# Editing a helical minibinder against a CpcT/CpeT lyase

The target is the chromophore lyase CpcT/CpeT from Prochlorococcus, possibly a single domain of it. Every structure and binding outcome here is a computational prediction, not a measurement.

Target sequence: MNGEHDKKITRFLNTLCGSYSNKKQAQKQPKVYAHINIYFRLLPWELFQSISLYSEQSYNYSPWSPYRQAVHKLSTDENNLLLENYEIYPSERFAGAGFNKQILLSIKKENLLIRKNCQMKFKEISKGTYVGSLKKAGKCIVERDGRKTYLVSKVKFNKSKFKTIDQGFDIETNKRLWGLEDGFFEFEKIR

Starting design: MADDDDDDDDDDRRRRRRRRRRFESDDEEEYEEEELEIMIMVAKHQLARLKKKLKSPDSSGSSAKRTKAQIKYLKGRLKFLLAIYKAMQR

The two are predicted to dock like this:
Amino acid sequence: MNGEHDKKITRFLNTLCGSYSNKKQAQKQPKVYAHINIYFRLLPWELFQSISLYSEQSYNYSPWSPYRQAVHKLSTDENNLLLENYEIYPSERFAGAGFNKQILLSIKKENLLIRKNCQMKFKEISKGTYVGSLKKAGKCIVERDGRKTYLVSKVKFNKSKFKTIDQGFDIETNKRLWGLEDGFFEFEKIR
Amino acid sequence: MADDDDDDDDDDRRRRRRRRRRFESDDEEEYEEEELEIMIMVAKHQLARLKKKLKSPDSSGSSAKRTKAQIKYLKGRLKFLLAIYKAMQR
């Protein structure tokens, strides 16, 4: 009963936390896919008095200049695991926290700003395989080039693979303004 | 401009060798540092949930006694995991 709940959280964290690379994809299609590294790392309990993670994404040739950084606070909703997303400020101060524990441990709550309506929901579709999407479709606003878009984010992962696609759609026309039209970035877990 | 295949290969090889070494040395008794961090985190999560349950106005009688016993067990488990973790830091 409660032990099953904790086993599900443990499995989720063991599956998600680590480092990832799309090296094979980038080598096969270098004009389409850049070589990217992703990190998911546990943060101290004391930050939120709850489970939370740091993530960063960077081009392999520029590991100290990540193009995406976030903090994710874990919660639950009936049968689902939820990640509440936060922006980190100033972002450059924490660059490399994905592979440098001293920088990771320097992240404080005052550096974090919640991204309203950008909570991700994860479902375990089979043991150790997860799919994720935004809990509130159409409500997570990301500005690009002075235009407001709503994010569509889809994630699928297991102990060895992590697939993701993020797309932004114009809030008035529903036209895709950024992100791949189809296909996924395909990462392998390195650990 | 971006020719970094050689750097990626070196990084992958070091990470693979480290994973293989850890896997072979973890036969029965050693935890990976990250795995232990997760176990500690989940234990803290469970403890916080049970403490909240104990403070609920619905908590009484045998339910409260069972929850208190679970809290005592988890405090012991957390102390044990933290001791292992601290030993790994030396």
């Amino acid at each position: 009963m409660n032990g099953e709940h904790d086993k599900k959280i443990t499995r989720f964290l063991n599956t998600l936390c680590g480092s990832y690379s799309n090296k094979k994809q980038a080598q096969k299609q270098p004009k389409v896919y850049a070589h990217i590294n992703i990190y998911f790392r546990l943060l101290p309990w004391e930050l939120f008095q709850s489970i939370s993670l740091y993530s960063e994404q960077s081009y392999n040739y520029s590991p100290w200049s990540p193009y995406r950084q976030a903090v994710h606070k874990l919660s639950t909703d009936e049968n689902n695991l939820l990640l509440e997303n936060y922006e980190i400020y100033p972002s450059e101060r924490f660059a490399g926290a994905g592979f440098n524990k001293q920088i990771l441990l320097s992240i404080k709550k005052e550096n974090l700003l919640i991204r309203k309506n950008c909570q991700m929901k994860f479902k375990e579709i089979s043991k150790g395989t997860y799919v994720g999407s935004l809990k509130k479709a159409g409500k997570c606003i990301v500005e690009r080039d002075g235009r407001k878009t709503y994010l569509v984010s889809k994630v699928k992962f297991n102990k060895s693979k992590f697939k993701t696609i993020d797309q932004g759609f114009d809030i008035e026309t529903n036209k895709r303004l950024w992100g791949l039209e189809d296909g996924f970035f395909e990462f392998e877990k390195i650990r | 401009m971006a020719d970094d295949d050689d750097d990626d290969d070196d990084d992958d090889r070091r990470r693979r060798r480290r994973r293989r070494r850890r896997f072979e040395s973890d036969d029965e008794e050693e935890y990976e540092e990250e795995e232990l961090e997760i176990m500690i985190m989940v234990a803290k999560h469970q403890l916080a949930r049970l403490k909240k349950k104990l403070k609920s106005p619905d908590s009484s009688g045998s339910s409260a006694k069972r929850t208190k016993a679970q809290i005592k067990y988890l405090k012991g488990r957390l102390k044990f995991l933290l001791a292992i973790y601290k030993a790994m830091q030396r």

The 90-residue binder lays its first helix across the target. Binder I38 rests on target T10, L13 and N14, while binder M41, K44, H45 and A48 gather around target W45. Salt bridges join binder E37, K44 and R49 to target K101, E46 and D6, respectively. This design is the first running best, and all edit positions refer to the binder.

## Candidate 1

The edits are R to P at position 22, E to R at 35, E to Y at 37 and H to S at 45. The modelled interface improves, and all four are carried forward.

The binder settles differently. Its R35 hydrogen-bonds to target N14, and its Y37 trades a salt bridge for hydrophobic contact with target L42. The small serine keeps target W45 and I51 but loses I9, while position 22 makes no lasting contact. No single edit can be credited.

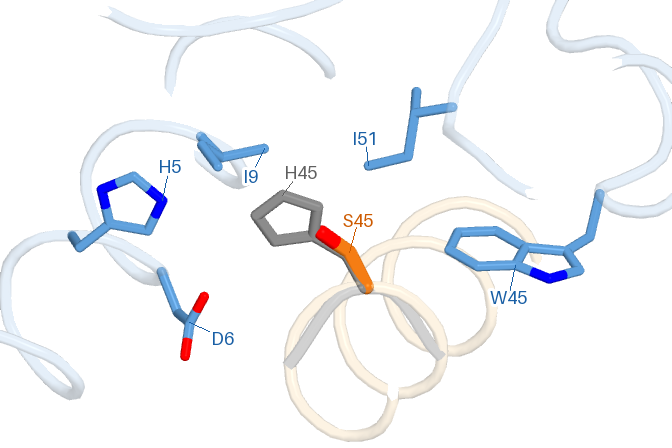
H to S at position 45 (old side chain gray, new orange) near target H5, D6, I9, W45 and I51 (blue). Dashes in these pictures mark polar contacts in a single prediction; some don't hold up in repeat predictions, and the text doesn't count them.

## Candidate 2

Combining D to S at position 4, Y to E at 31, R to H at 35 and Q to S at 46 leaves the prediction about level.

Position 31 loses target R191 and position 35 only grazes target N14, while the serine at 46 hydrogen-bonds to target D6. The lost contacts may be dispensable, or the new bond may compensate.

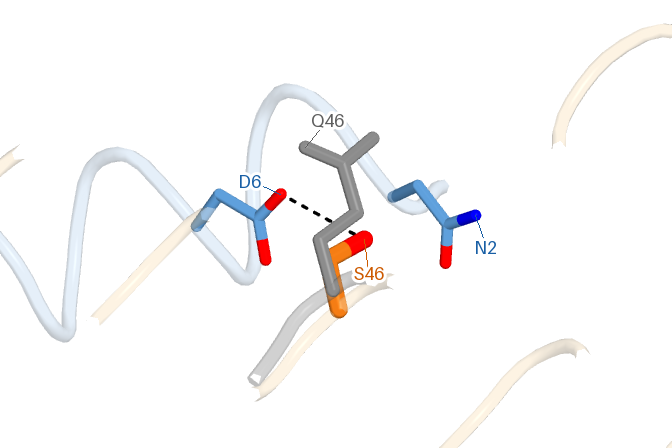
Q to S at position 46 beside target N2 and D6.

## Candidate 3

With M to V at position 1, S to E at 45, A to Q at 48 and R to L at 49, the design underperforms in silico.

The glutamate hydrogen-bonds to target H5 and the glutamine to the backbone of target Q49. However, both give up hydrophobic contacts, with target I51 and W45 respectively, and leucine cannot keep the salt bridge to target D6. Those losses plausibly outweigh the gains.

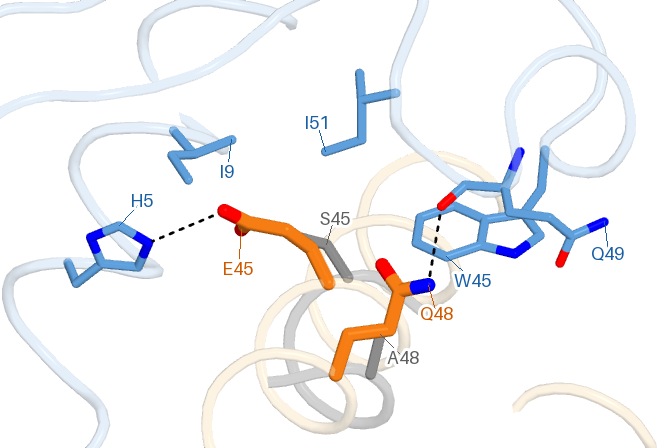
S to E at position 45 and A to Q at 48 among target H5, I9, W45, Q49 and I51.

## Candidate 4

D to N at position 27, R to K at 35, A to V at 48 and R to V at 49 are together disfavored by the calculation.

Position 48 still meets target W45, but the binder sits differently and the hydrogen bond to target N14 disappears. Neutral residues at 27 and 49 forfeit salt bridges to target R191 and D6, a likely cost.

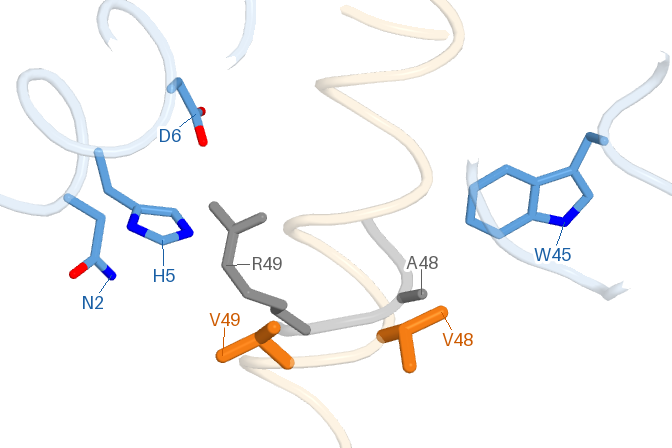
A to V at position 48 and R to V at 49 near target N2, H5, D6 and W45.

## Candidate 5

This candidate has R to Q at position 35, I to V at 38, S to D at 45 and K to A at 79. It ranks alongside the running best.

Valine, branched and hydrophobic like isoleucine, still covers target L13, N14 and L42. The aspartate lies near the like-charged target D6, perhaps offset by a new salt bridge from binder E34 to target R191.

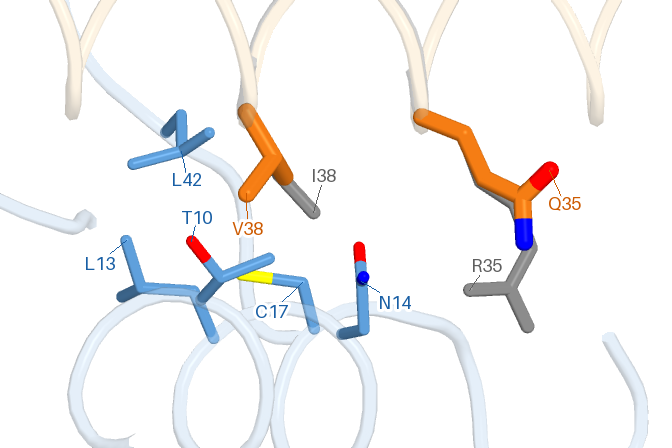
I to V at position 38 and R to Q at 35 by target T10, L13, N14, C17 and L42.

## Candidate 6

After M to L at position 1, I to S at 38, V to I at 42 and Y to E at 85, the modelled interface deteriorates sharply.

No reliable placement emerges, so new contacts cannot be read. Serine may be too small and polar for target L13 and L42, although the edits also alter positions that met target D6, T10 and K101.

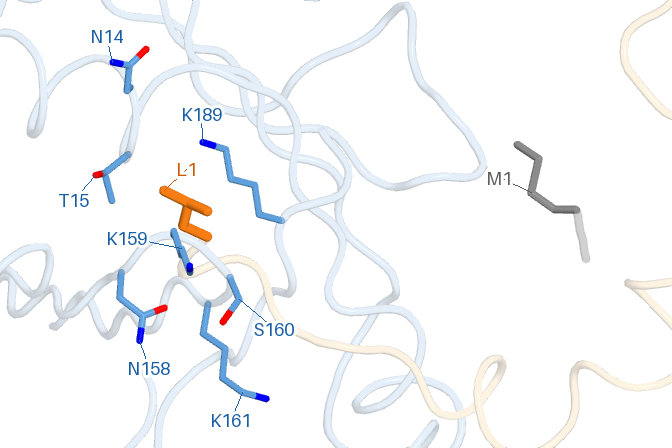
M to L at position 1, overlaid on the earlier pose, with target N14, T15, N158 to K161 and K189.

## Candidate 7

Q to Y at position 46 and Q to S at 89 make little difference to the calculation.

The tyrosine only brushes target D6, and the shorter serine loses a hydrogen bond to target K101. Neither original contact appears essential.

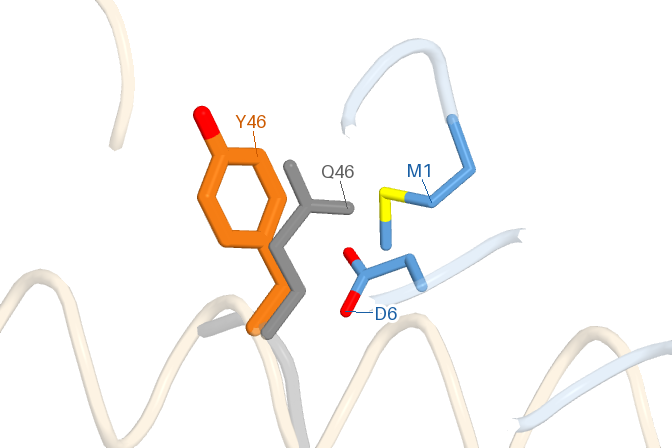
Q to Y at position 46 near target M1 and D6.

## Candidate 8

Pairing R to A at position 15 with I to H at 38 scores far below the running best.

The binder cannot be placed with confidence. Its R15 had no lasting contact, so suspicion falls on position 38, where a polar ring probably fits poorly against target L13 and L42.

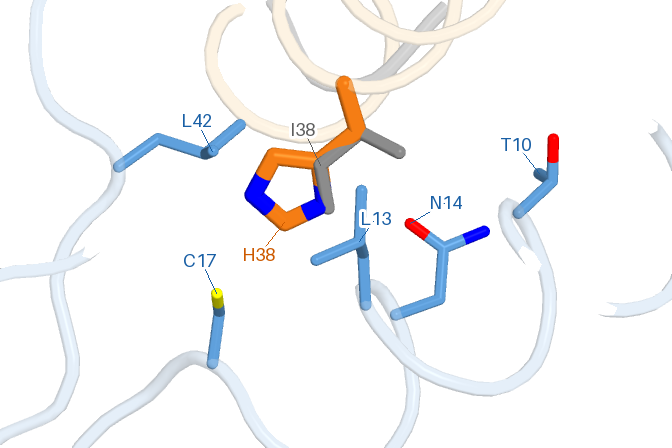
I to H at position 38 with target T10, L13, N14, C17 and L42.

## Candidate 9

The edits are D to E at position 4, V to A at 42, K to E at 44 and Q to N at 46. The calculation strongly disfavors them.

The asparagine hydrogen-bonds to target N2 and D6, but alanine loses target T10, and position 44 now shares the charge of its former partner, target E46. Salt bridges to target K101 and R41 also vanish. Extra hydrogen bonds apparently cannot cover such losses.

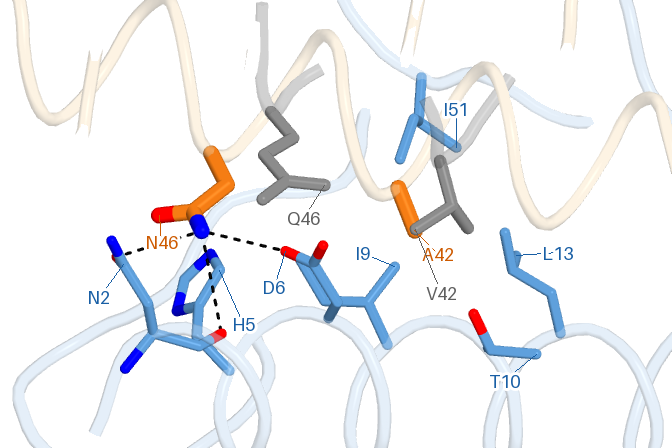
V to A at position 42 and Q to N at 46 near target N2, H5, D6, I9, T10 and I51.

## Candidate 10

M to F at position 1 and S to H at 45 give essentially the same result as the running best.

The restored histidine regains target I9 and hydrogen-bonds to target H5. This suggests that serine was not the main source of the gain in candidate 1.

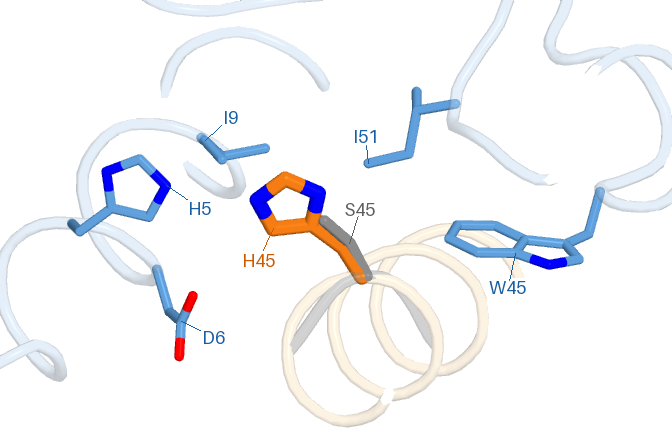
S to H at position 45 among target H5, D6, I9, W45 and I51.

## Candidate 11

With D to E at position 8 and E to Y at 30, the modelled interface holds steady.

Position 8 stays uninvolved, and position 30 swaps a glancing contact with target R191 for one with target R41, so little seems to be at stake.

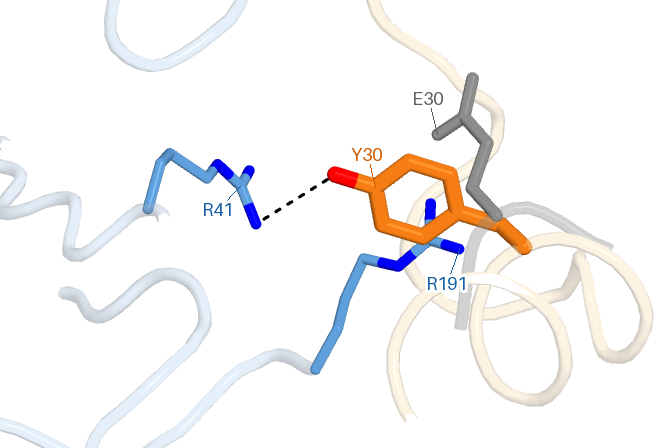
E to Y at position 30 near target R41 and R191.

## Candidate 12

D to P at position 3, R to L at 15, K to R at 44 and R to L at 49 score below the running best.

Arginine at 44 keeps the positive charge but not the salt bridge to target E46. Leucine at 49 loses target H5 and D6. Weaker charge pairing is a plausible cause.

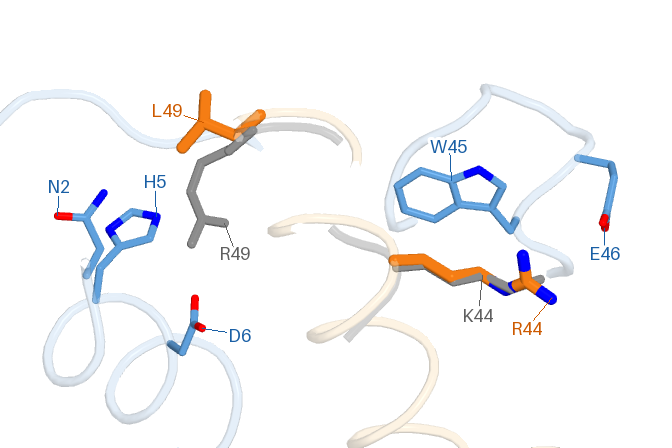
K to R at position 44 and R to L at 49 with target N2, H5, D6, W45 and E46.

## Candidate 13

This candidate, with D to E at position 5, D to L at 8, Y to F at 37 and K to I at 44, underperforms in silico.

Phenylalanine adds contact with target L43, but isoleucine cannot pair with target E46. Binder M41 and V42 also slip off target I51 and T10, so the cost may be spread along the helix.

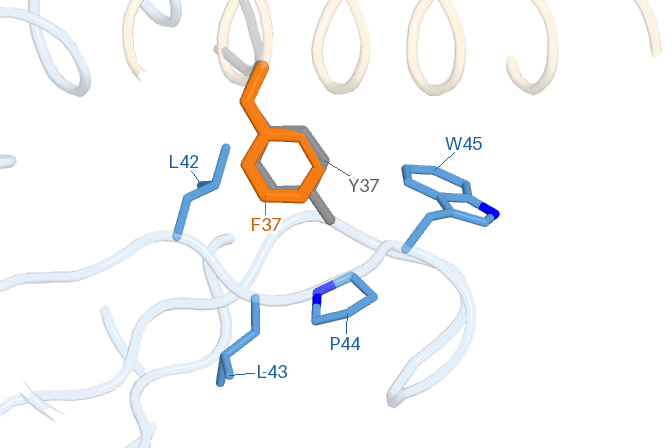
Y to F at position 37 beside target L42, L43, P44 and W45.

## Candidate 14

Under D to E at position 27 and R to I at 49, the modelled interface deteriorates.

Despite keeping its charge, position 27 loses target R191, and isoleucine gives up target D6. Every hydrophobic replacement of binder R49 has accompanied a decline, though never as a lone edit.

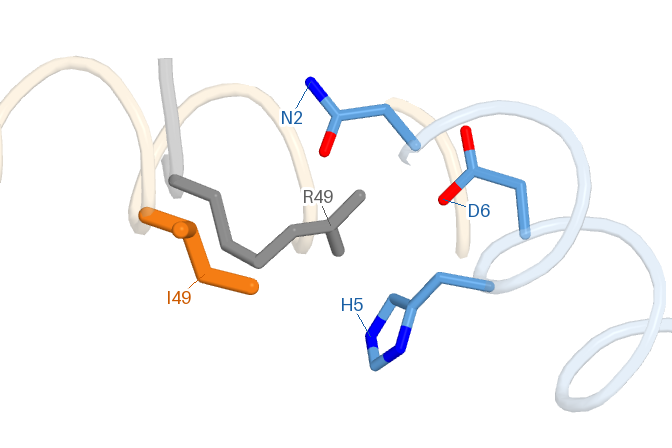
R to I at position 49 near target N2, H5 and D6.

## Candidate 15

E to Q at position 34 and M to L at 41 outperform the running best in silico, and both are carried forward.

Glutamine exchanges a salt bridge with target R41 for a hydrogen bond to the backbone of target C17, something its amide can donate and a carboxylate cannot. Leucine keeps methionine's contacts with target L42, W45 and I51, with a less flexible side chain. Either edit could be responsible.

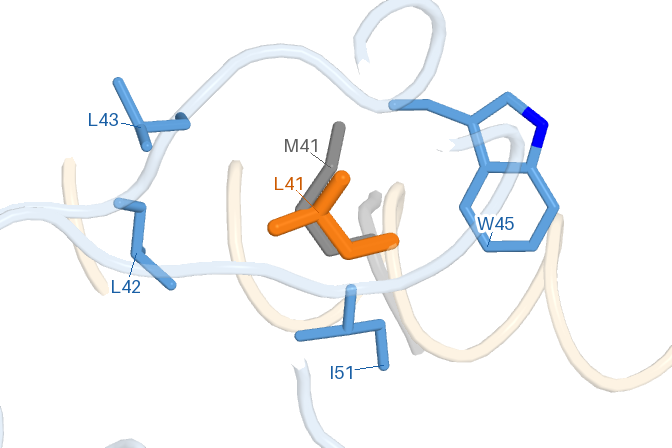
M to L at position 41 against target L42, L43, W45 and I51.

## Candidate 16

D to I at position 9, R to F at 13, K to L at 44 and L to M at 50 score level with the new running best.

Positions 9 and 50 lose only faint contacts. Leucine at 44 stays against target W45 without the salt bridge to target E46, so that bridge seems dispensable here and may not explain the earlier declines.

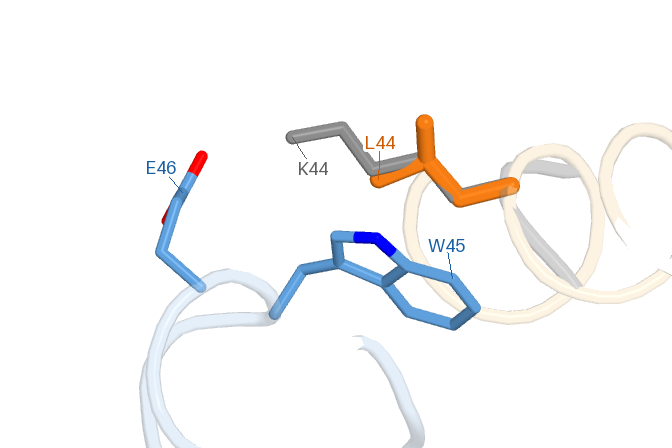
K to L at position 44 beside target W45 and E46.

## What the target wants

The overall best is candidate 15, which includes the edits of candidate 1. It scores above the starting design, with a confidently predicted interface.

Final design: MADDDDDDDDDDRRRRRRRRRPFESDDEEEYEEQRLYIMILVAKSQLARLKKKLKSPDSSGSSAKRTKAQIKYLKGRLKFLLAIYKAMQR

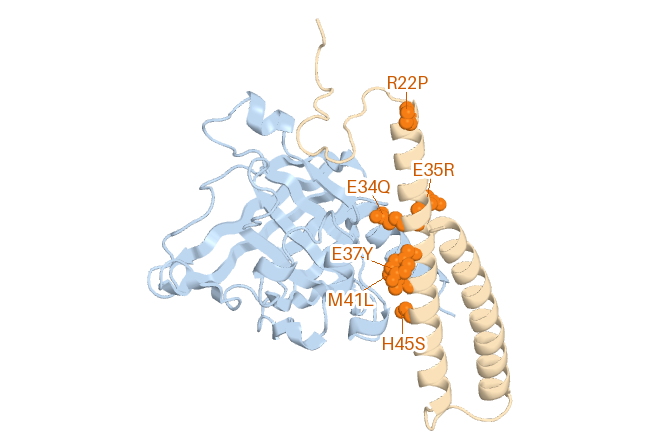
The final complex, with the target pale blue, the binder pale orange and side chains that differ from the start as orange spheres.

The predictions favor a hydrophobic stripe along the binder's first helix: isoleucine or valine at 38 against target L13 and L42, leucine at 41 against target L42, W45 and I51, and tyrosine at 37 on target L42. Binder V42 meets target D6, and positions 44, 45 and 48 surround target W45, with serine or histidine acceptable at 45.

Around this stripe, they favor binder R49 paired with target D6, binder D27 with target R191, and binder Q34 at the backbone of target C17. Positions 35 and 46 appear tolerant. Since edits came in groups, these preferences are inferences. The predictions argue most clearly against polar residues at 38 and hydrophobic ones at 49, and more tentatively against a negative charge at 44.